# Changing a minibinder against a Bacteroidota AB hydrolase-1 protein

The target was an AB hydrolase-1 domain-containing protein from Bacteroidota.

Target sequence: MLQYVLSNYPDTQKCLLGHSIGGQLVGLAPSATQMDKIVLVAAQSGNWRFWEGRAKARMWFNWYVLFPVLLGLFGYLPSKRFSGMENLPKHVANQWRSWGKHREYLMSDPTLGETYFGEITTPITAFSIDDDDFAPKIAADWMTAQYSRADKKSVHLRPSDFETHAIGHFGIFKDKFKGSIWTKLLGALQS

Starting minibinder: MIIFRKKNIEEQRKKLKSEKYWSFIEWLVENGYNVIVEPVFSDEPGKSPGIQLVVIPLSEEELQ

Predicted structure:
């Protein structure tokens, strides 16, 4: 994607937004530092240690027990049936599982080769969501902190600030937020 | 990779099988942007637990 963008739009403003796993993977792209802005939305460390209380135990169980069992039974991760997240092929789910078990998350994975988190200087605005079960603020803040040379701004979204009961990990992209949250996202892409 | 422009948005919509992001992408295009989309962490086109977008403002030529 980024090589295509650089080749076809060399003289235009280019802003990158990554959501969830798409946000986590931004630092793997050497071309990411050639973007004018980076916006991260719910882009978290998936390491179980970043959750607290019952959620911490649930995330540990997911990585060490649930994923191996479901992959053994089905040959893929049927996550859409249980969580609203799209289903994952076995090799993708196993790779993600290997990251989720490690304190350094995807930084621990030797198969990724060279990463660019420490080299990216592009300004970053990172959005976290208070009712996000997939991406607690502390896990998102850890991921954002990996961009040690970037100018970073964190924006935490709370349902009460937008007169709603829930936003959620995926719900942030529902059209009811067109005049509110989406305006903030676009504002960060433009700044 | 899916490239959304104002002139091709209906055609390209068929390639994006995830419903989660469609309204936001459509809104960006309506607000004067080309949007280049990569569904990530999936081997099935248009289905992904996450997404990457590159947002590019329309040129003067594209505005007309």
């Amino acid at each position: 994607m980024l090589q295509y963008v650089l080749s076809n739009y060399p003289d235009t403003q280019k802003c990158l937004l990554g959501h969830s796993i798409g946000g986590q993977l931004v630092g793997l792209a050497p071309s990411a530092t050639q973007m004018d802005k980076i916006v991260l939305v719910a882009a978290q460390s998936g390491n179980w240690r970043f959750w607290e209380g019952r959620a911490k135990a649930r995330m540990w169980f997911n990585w060490y027990v649930l994923f191996p069992v479901l992959l053994g039974l089905f040959g893929y991760l049927p996550s859409k049936r249980f969580s609203g997240m799209e289903n994952l092929p076995k090799h993708v789910a196993n790779q993600w599982r290997s990251w989720g078990k490690h304190r350094e998350y995807l930084m621990s994975d030797p198969t990724l080769g060279e990463t660019y988190f420490g080299e990216i200087t592009t300004p970053i605005t990172a959005f976290s969501i208070d009712d996000d079960d997939f991406a607690p603020k502390i896990a998102a803040d850890w991921m954002t902190a990996q961009y040690s040379r970037a100018d970073k701004k964190s924006v935490h979204l709370r349902p009460s600030d937008f007169e709603t009961h829930a936003i959620g990990h995926f719900g942030i992209f529902k059209d009811k937020f067109k005049g509110s949250i989406w305006t903030k996202l676009l504002g960060a892409l433009q700044s | 990779m899916i490239i959304f422009r104002k002139k091709n948005i209906e055609e390209q919509r068929k390639k994006l099988k995830s419903e989660k992001y469609w309204s936001f992408i459509e809104w960006l295009v309506e607000n004067g942007y080309n949007v280049i989309v990569e569904p990530v962490f999936s081997d099935e086109p248009g289905k992904s637990p996450g997404i990457q977008l590159v947002v590019i403002p329309l040129s003067e030529e594209e505005l007309q």

All structures and binding effects here are model predictions, and experiments might show something different.

1. Changing the binder's Lys20 to Met and Val55 to Tyr was predicted to be deleterious relative to the starting design, which remained the running best. Met20 still touched target Phe170 but lost lysine's salt bridge to target Glu86 and its hydrogen bond to the Gly84 backbone. Tyr55 kept its backbone hydrogen bond to target Cys15 and added side-chain contacts with Cys15, Leu186 and Leu189. More contact evidently did not guarantee a better design.

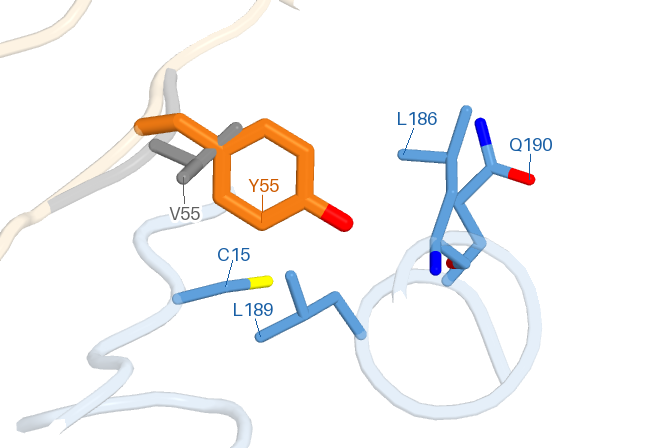
Val55 to Tyr near target Cys15, Leu186 and Leu189, with the old side chain gray, the new one orange and target residues blue. These views use one predicted model apiece and draw its polar contacts as dashes; the text follows the consensus of the predictions, so the two can differ.

2. Asp43 to Pro with Pro57 to Ala was also predicted to be deleterious. Asp43, in a binder loop, had rested against target Pro89, whereas proline only grazed target Asn87. In the binder's third strand, the smaller Ala57 gave up most of the contact with target Gln13. Either loss could have outweighed a new hydrogen bond from binder Asn34 to target Tyr9.

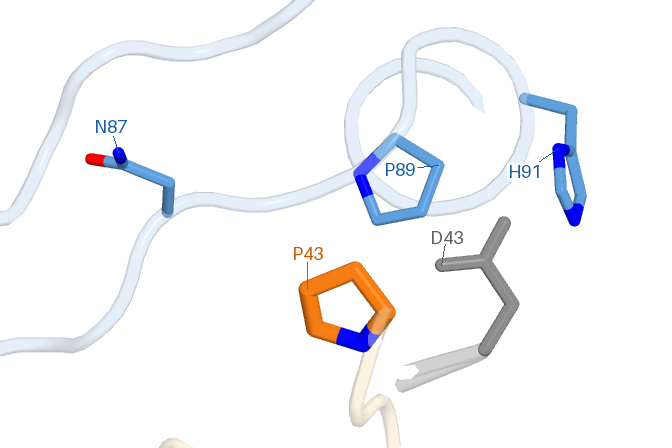
Asp43 to Pro near target Asn87, Pro89 and His91.

3. The variant with Lys20 to Val and Val54 to Met was predicted to be neutral and was not kept. Val20 traded lysine's polar interactions for contact with target Phe173, alongside Phe170, and the longer Met54 reached target Met35. Meanwhile, binder Ile36 lost touch with target Val5 and Tyr9. The result suggested that the Lys20 salt bridge was dispensable.

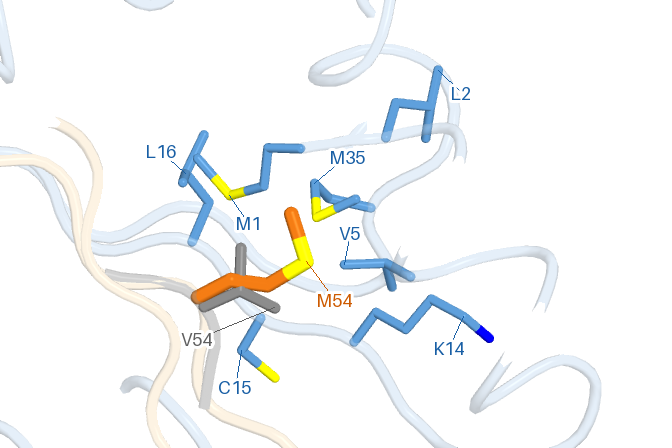
Val54 to Met near target Met1, Val5 and Met35.

4. Phe24 to Arg together with Gln52 to Ile was predicted to be strongly deleterious. The binder could not be placed reliably, so the new contacts were unknown. Phe24, on the binder's second helix, had sat among target Leu17, Phe173, Trp182 and Leu185, a hydrophobic setting likely to suit a charged arginine poorly. Isoleucine also could not supply Gln52's side-chain hydrogen bond to the backbone of target Gly22.

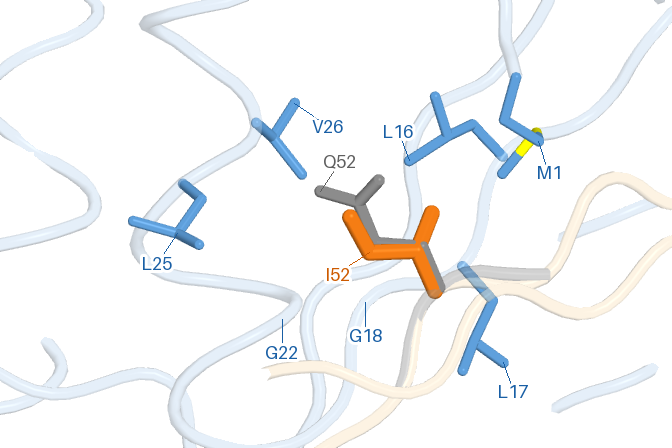
Gln52 to Ile near target Gly18, Gly22 and Leu25.

5. Combining Ser23 to Gly with Phe41 to Gly was predicted to be beneficial, and this variant became the running best. Position 23 had little target contact before or after. Phe41, in a loop, had lain against target Ile21, Val92, Trp96 and Trp99, and glycine surrendered nearly all of that. Binder Val54 gained contacts with target Lys14 and Leu16, and binder Val55 with Cys15. Perhaps a more flexible loop let the third strand settle better, although neither change was tested alone.

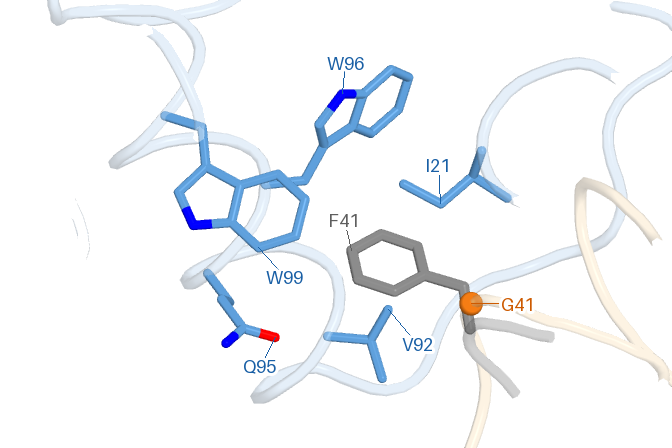
Phe41 to Gly near target Ile21, Val92, Trp96 and Trp99.

6. Trp27 to Tyr with Ile36 to Phe was predicted to be deleterious. Tyr27, on the second helix, kept tryptophan's partners, target Lys178, Trp182 and Leu186. Phe36, on the second strand, likewise still met target Met1, Tyr4, Val5 and Tyr9. Binder Glu30 even gained a salt bridge to target Lys178. The contacts did not explain the result, which may have reflected side-chain shape.

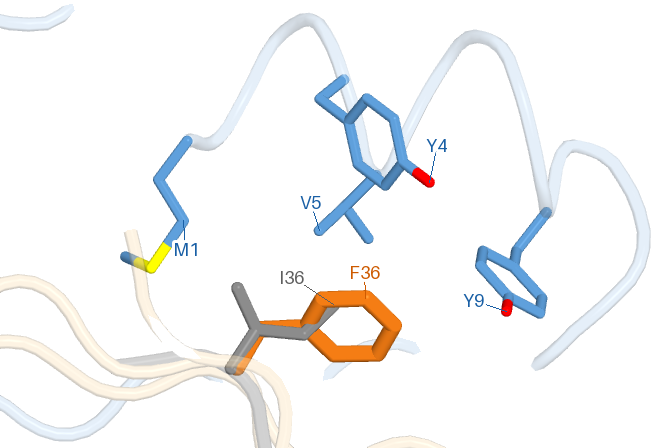
Ile36 to Phe near target Met1, Tyr4, Val5 and Tyr9.

7. When Trp27 to Tyr was paired with Ile51 to Val, the effect was again predicted to be deleterious. Tyr27 touched the same residues as tryptophan, and Val51 preserved the backbone hydrogen bond to target His19. However, binder Val54 and Val55 lost their recently gained contacts with target Lys14, Cys15 and Leu16. Tyrosine's smaller ring may also have covered the surface around target Trp182 less fully.

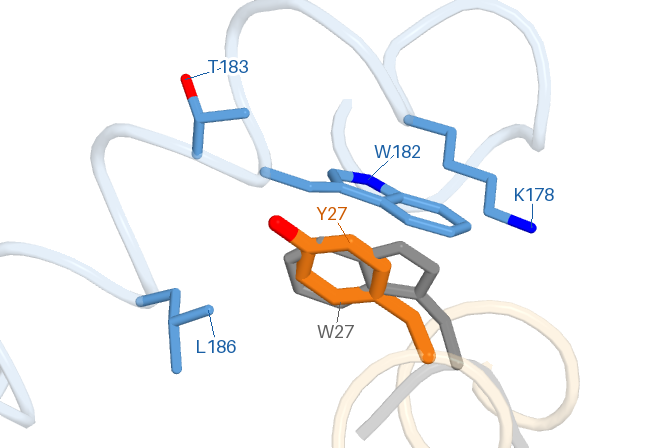
Trp27 to Tyr near target Lys178, Trp182 and Leu186.

8. Changing Leu53 to Phe and Val55 to Ala in the third strand was predicted to be deleterious. Both positions kept their backbone hydrogen bonds, to target Leu17 and Cys15 respectively. Ala55 lost valine's side-chain contacts with target Cys15 and Leu189. Phe53 still lay against Leu17, but binder Phe24 no longer did, possibly because the added ring crowded it.

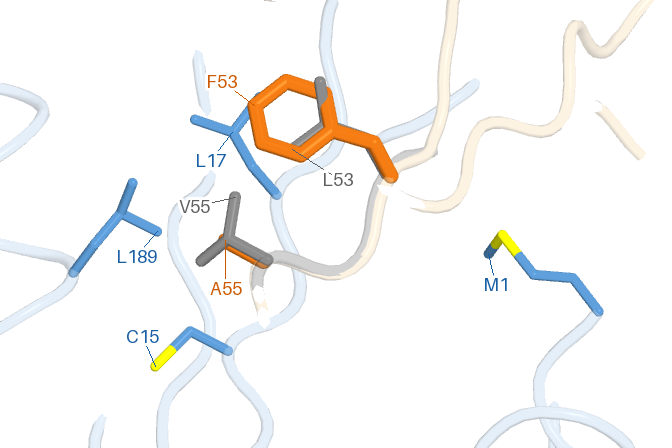
Leu53 to Phe and Val55 to Ala near target Cys15, Leu17 and Leu189.

9. A strongly deleterious effect was predicted for Tyr21 to Asn with Ile51 to Leu. Tyr21, on the second helix, had both hydrogen-bonded to target His19 and rested against it, while also touching target Phe173. The shorter asparagine retained only Phe173. Since Leu51 kept its backbone bond to His19, losing the tyrosine seemed the likelier cause.

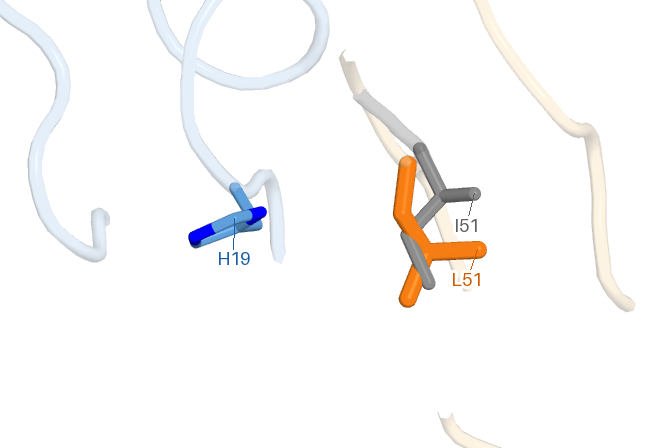
Ile51 to Leu near target His19.

10. Returning Gly23 to Ser while changing Pro49 to Asp was predicted to be neutral, leaving the running best in place. Ser23 merely brushed the target. Loop residue Pro49 had touched target Met85 and Leu88, whereas aspartate met Met85, Glu86 and Phe170 and hydrogen-bonded to the Glu86 backbone. Repulsion between the neighboring negative charges may have canceled that gain.

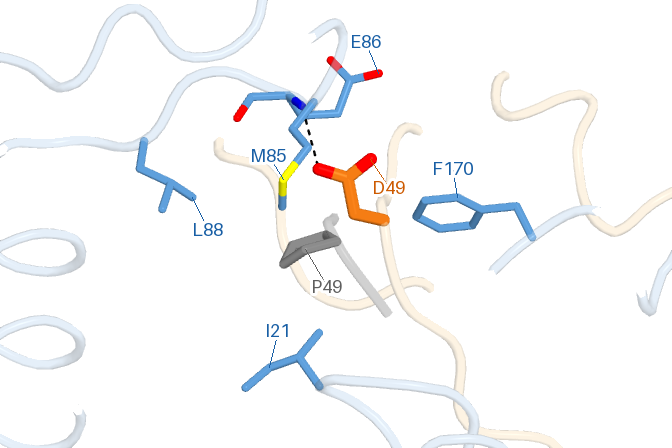
Pro49 to Asp near target Met85, Glu86, Leu88 and Phe170.

11. Ile51 to Val with Val54 to Ile was likewise predicted to be neutral and was not carried forward. Val51 maintained the backbone bond to target His19. Ile54 stayed against target Met1 and Val5 and exchanged Lys14 and Leu16 for Met35. As with methionine earlier, a somewhat larger hydrophobic side chain appeared to be tolerated at position 54.

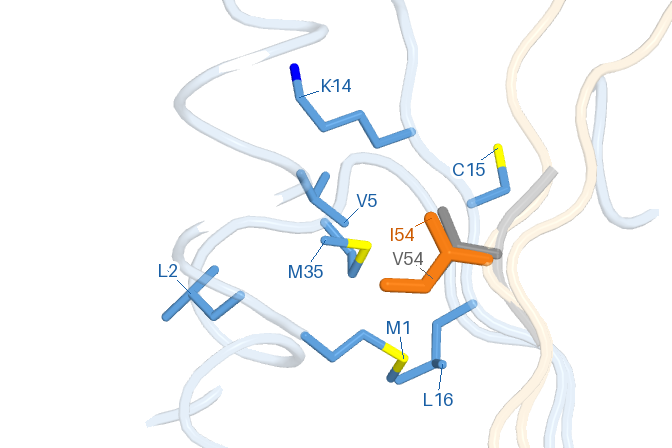
Val54 to Ile near target Met1, Val5, Lys14, Leu16 and Met35.

12. Ser48 to Ala with Gln52 to Glu was predicted to be beneficial, making this variant the running best. Loop position 48 only skimmed target Glu86 with either side chain. Glu52 remained against target Gly22 but lost the hydrogen bond to its backbone, consistent with a carboxylate being unable to donate one. These contacts offered no explanation for the improvement.

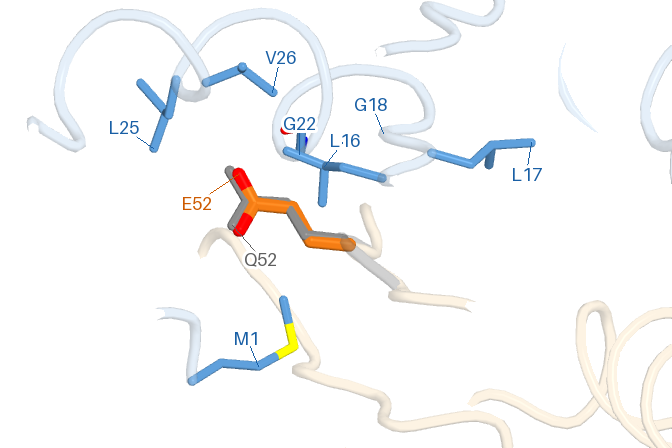
Gln52 to Glu near target Gly18, Gly22 and Leu25.

13. The pairing of Tyr21 to Ser and Glu38 to Ile was predicted to be strongly deleterious. Like asparagine before it, Ser21 touched target Phe173 but lost its interactions with His19. On the second strand, Ile38 met target Leu2 instead of Met1, and binder Ile36 lost target Met1 and Tyr4. The recurring loss of His19 suggested that position 21 needed tyrosine's reach and ring as well as a polar group.

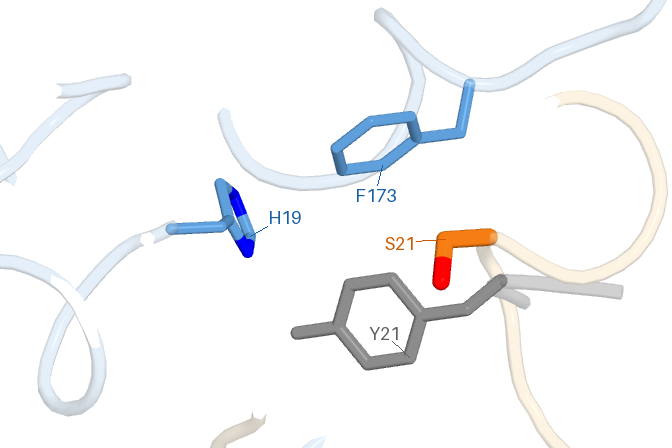
Tyr21 to Ser near target His19 and Phe173.

14. Asn34 to Lys with Ile36 to Phe was predicted to be deleterious. Asn34 had no consistent partner, while lysine lay against target Tyr9 and hydrogen-bonded to it. Binder Arg5 lost its own bond to Tyr9, however, so one interaction seemed simply to replace another. Phe36 kept isoleucine's partners, and binder Val54 lost target Lys14 and Leu16, perhaps because the bulkier ring disturbed the strands.

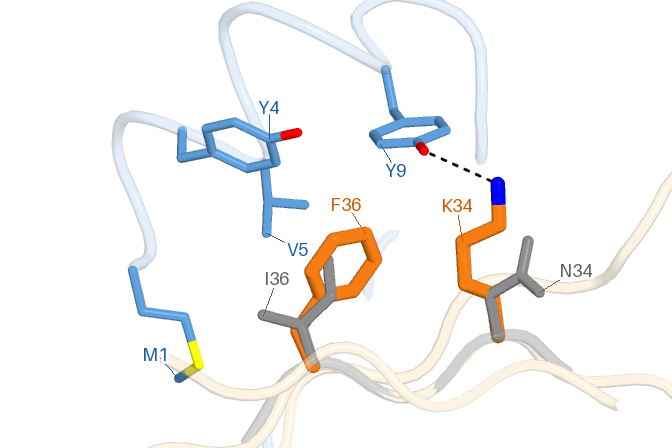
Ile36 to Phe and Asn34 to Lys near target Met1, Tyr4, Val5 and Tyr9.

15. For Trp27 to Tyr with Leu53 to Ile, the predicted effect was deleterious. Tyr27 kept the same partners as tryptophan, and Ile53 kept both its backbone bond and its side-chain contact with target Leu17. The salt bridge between binder Glu30 and target Lys178 reappeared, while binder Asp43 lost a hydrogen bond to target His91. The direct contacts again left the outcome unexplained.

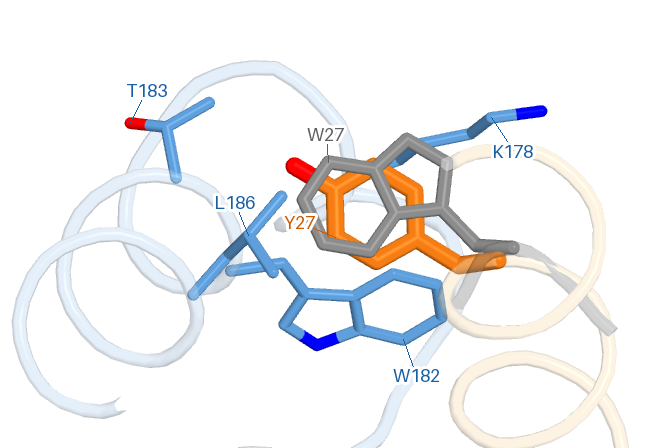
Trp27 to Tyr near target Lys178, Trp182 and Leu186.

16. Trp27 to Tyr with Ile51 to Val, now on the background carrying Ala48 and Glu52, was once more predicted to be deleterious. Both positions retained their partners, but binder Val54 lost target Lys14 and Leu16, and binder Lys47 lost target Glu86. Because Val51 had appeared in a neutral variant and Tyr27 only in deleterious ones, tyrosine was the more probable cause.

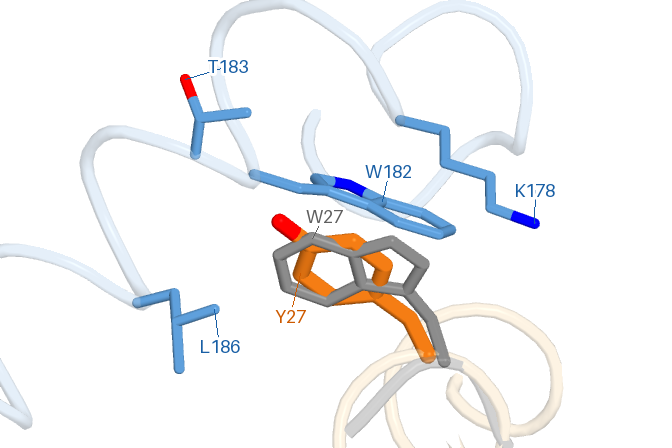
Trp27 to Tyr near target Lys178, Trp182 and Leu186.

17. Changing Ile3 to Ala and Trp27 to Met was predicted to be strongly deleterious. Ala3, on the first strand, no longer reached target Tyr4. Met27 still touched target Trp182 and Leu186 but lost the contact with Lys178. Both changes removed hydrophobic surface, plausibly weakening separate parts of the interface at once.

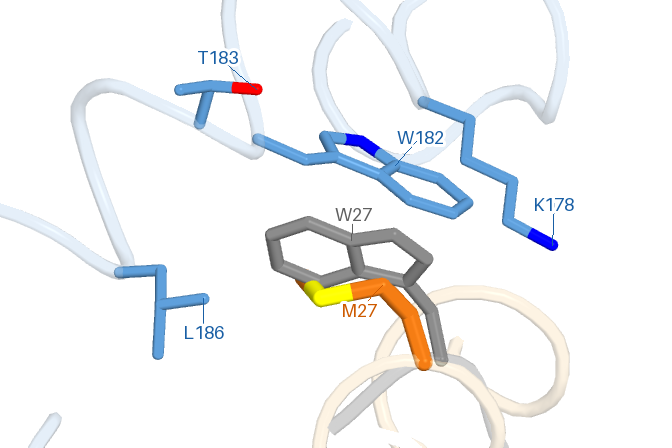
Trp27 to Met near target Lys178, Trp182 and Leu186.

18. Phe24 to Tyr with Pro57 to Val was predicted to be strongly deleterious, and the binder shifted on the target. Tyr24 kept target Phe173, Trp182 and Leu185 but lost Leu17, perhaps because its hydroxyl fitted poorly in this hydrophobic site. Val57 left target Gln13, touched Leu189 and formed a backbone hydrogen bond with Cys15. That had been binder Val55's partner, suggesting that the strand had slipped.

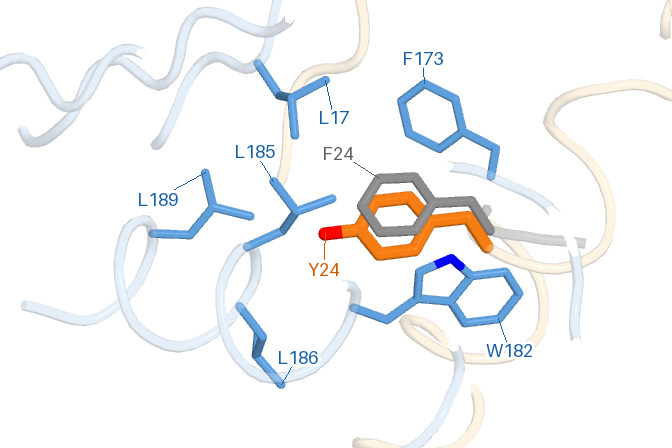
Phe24 to Tyr near target Leu17, Phe173, Trp182 and Leu185.

The best design overall was variant 12, which carried Ser23 to Gly, Phe41 to Gly, Ser48 to Ala and Gln52 to Glu. It was predicted to improve on the starting design, and its interface was modelled with confidence.

Final minibinder: MIIFRKKNIEEQRKKLKSEKYWGFIEWLVENGYNVIVEPVGSDEPGKAPGIELVVIPLSEEELQ

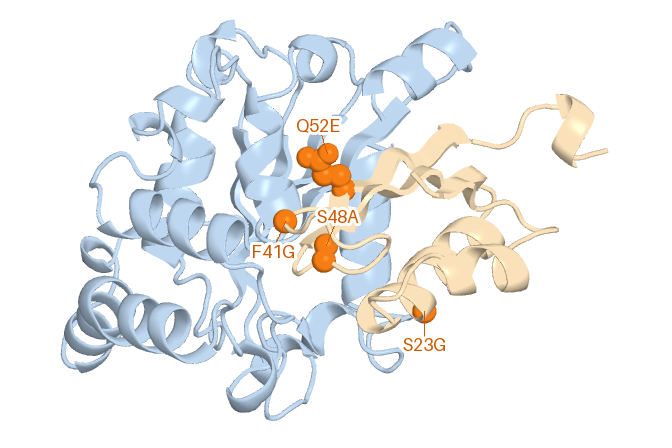
The final complex, with the target pale blue, the binder pale orange and side chains that differ from the start as orange spheres.

The predictions favored a binder whose third strand paired with the target's, through backbone hydrogen bonds from Ile51, Leu53 and Val55 to target His19, Leu17 and Cys15. Medium-sized aliphatic side chains suited this strand, with some freedom at positions 51 and 54. On the second helix, they favored Tyr21 for its ring and hydrogen bond to target His19, Phe24 for the hydrophobic site around Leu17 and Phe173, and the broad ring of Trp27 against Trp182 and Leu186. Ile3 and Ile36 covered the target's N-terminal residues, and Pro57 sat against target Gln13.

Because changes came in pairs, individual preferences remained inferences. The predictions argued against small polar residues at position 21, a charge or hydroxyl at 24, smaller side chains at 27, aromatic rings at 36, 53 or 55, and alanine at 3 or 55. They favored Gly23 with Gly41, and Ala48 with Glu52, even though both pairs gave up direct interactions with the target.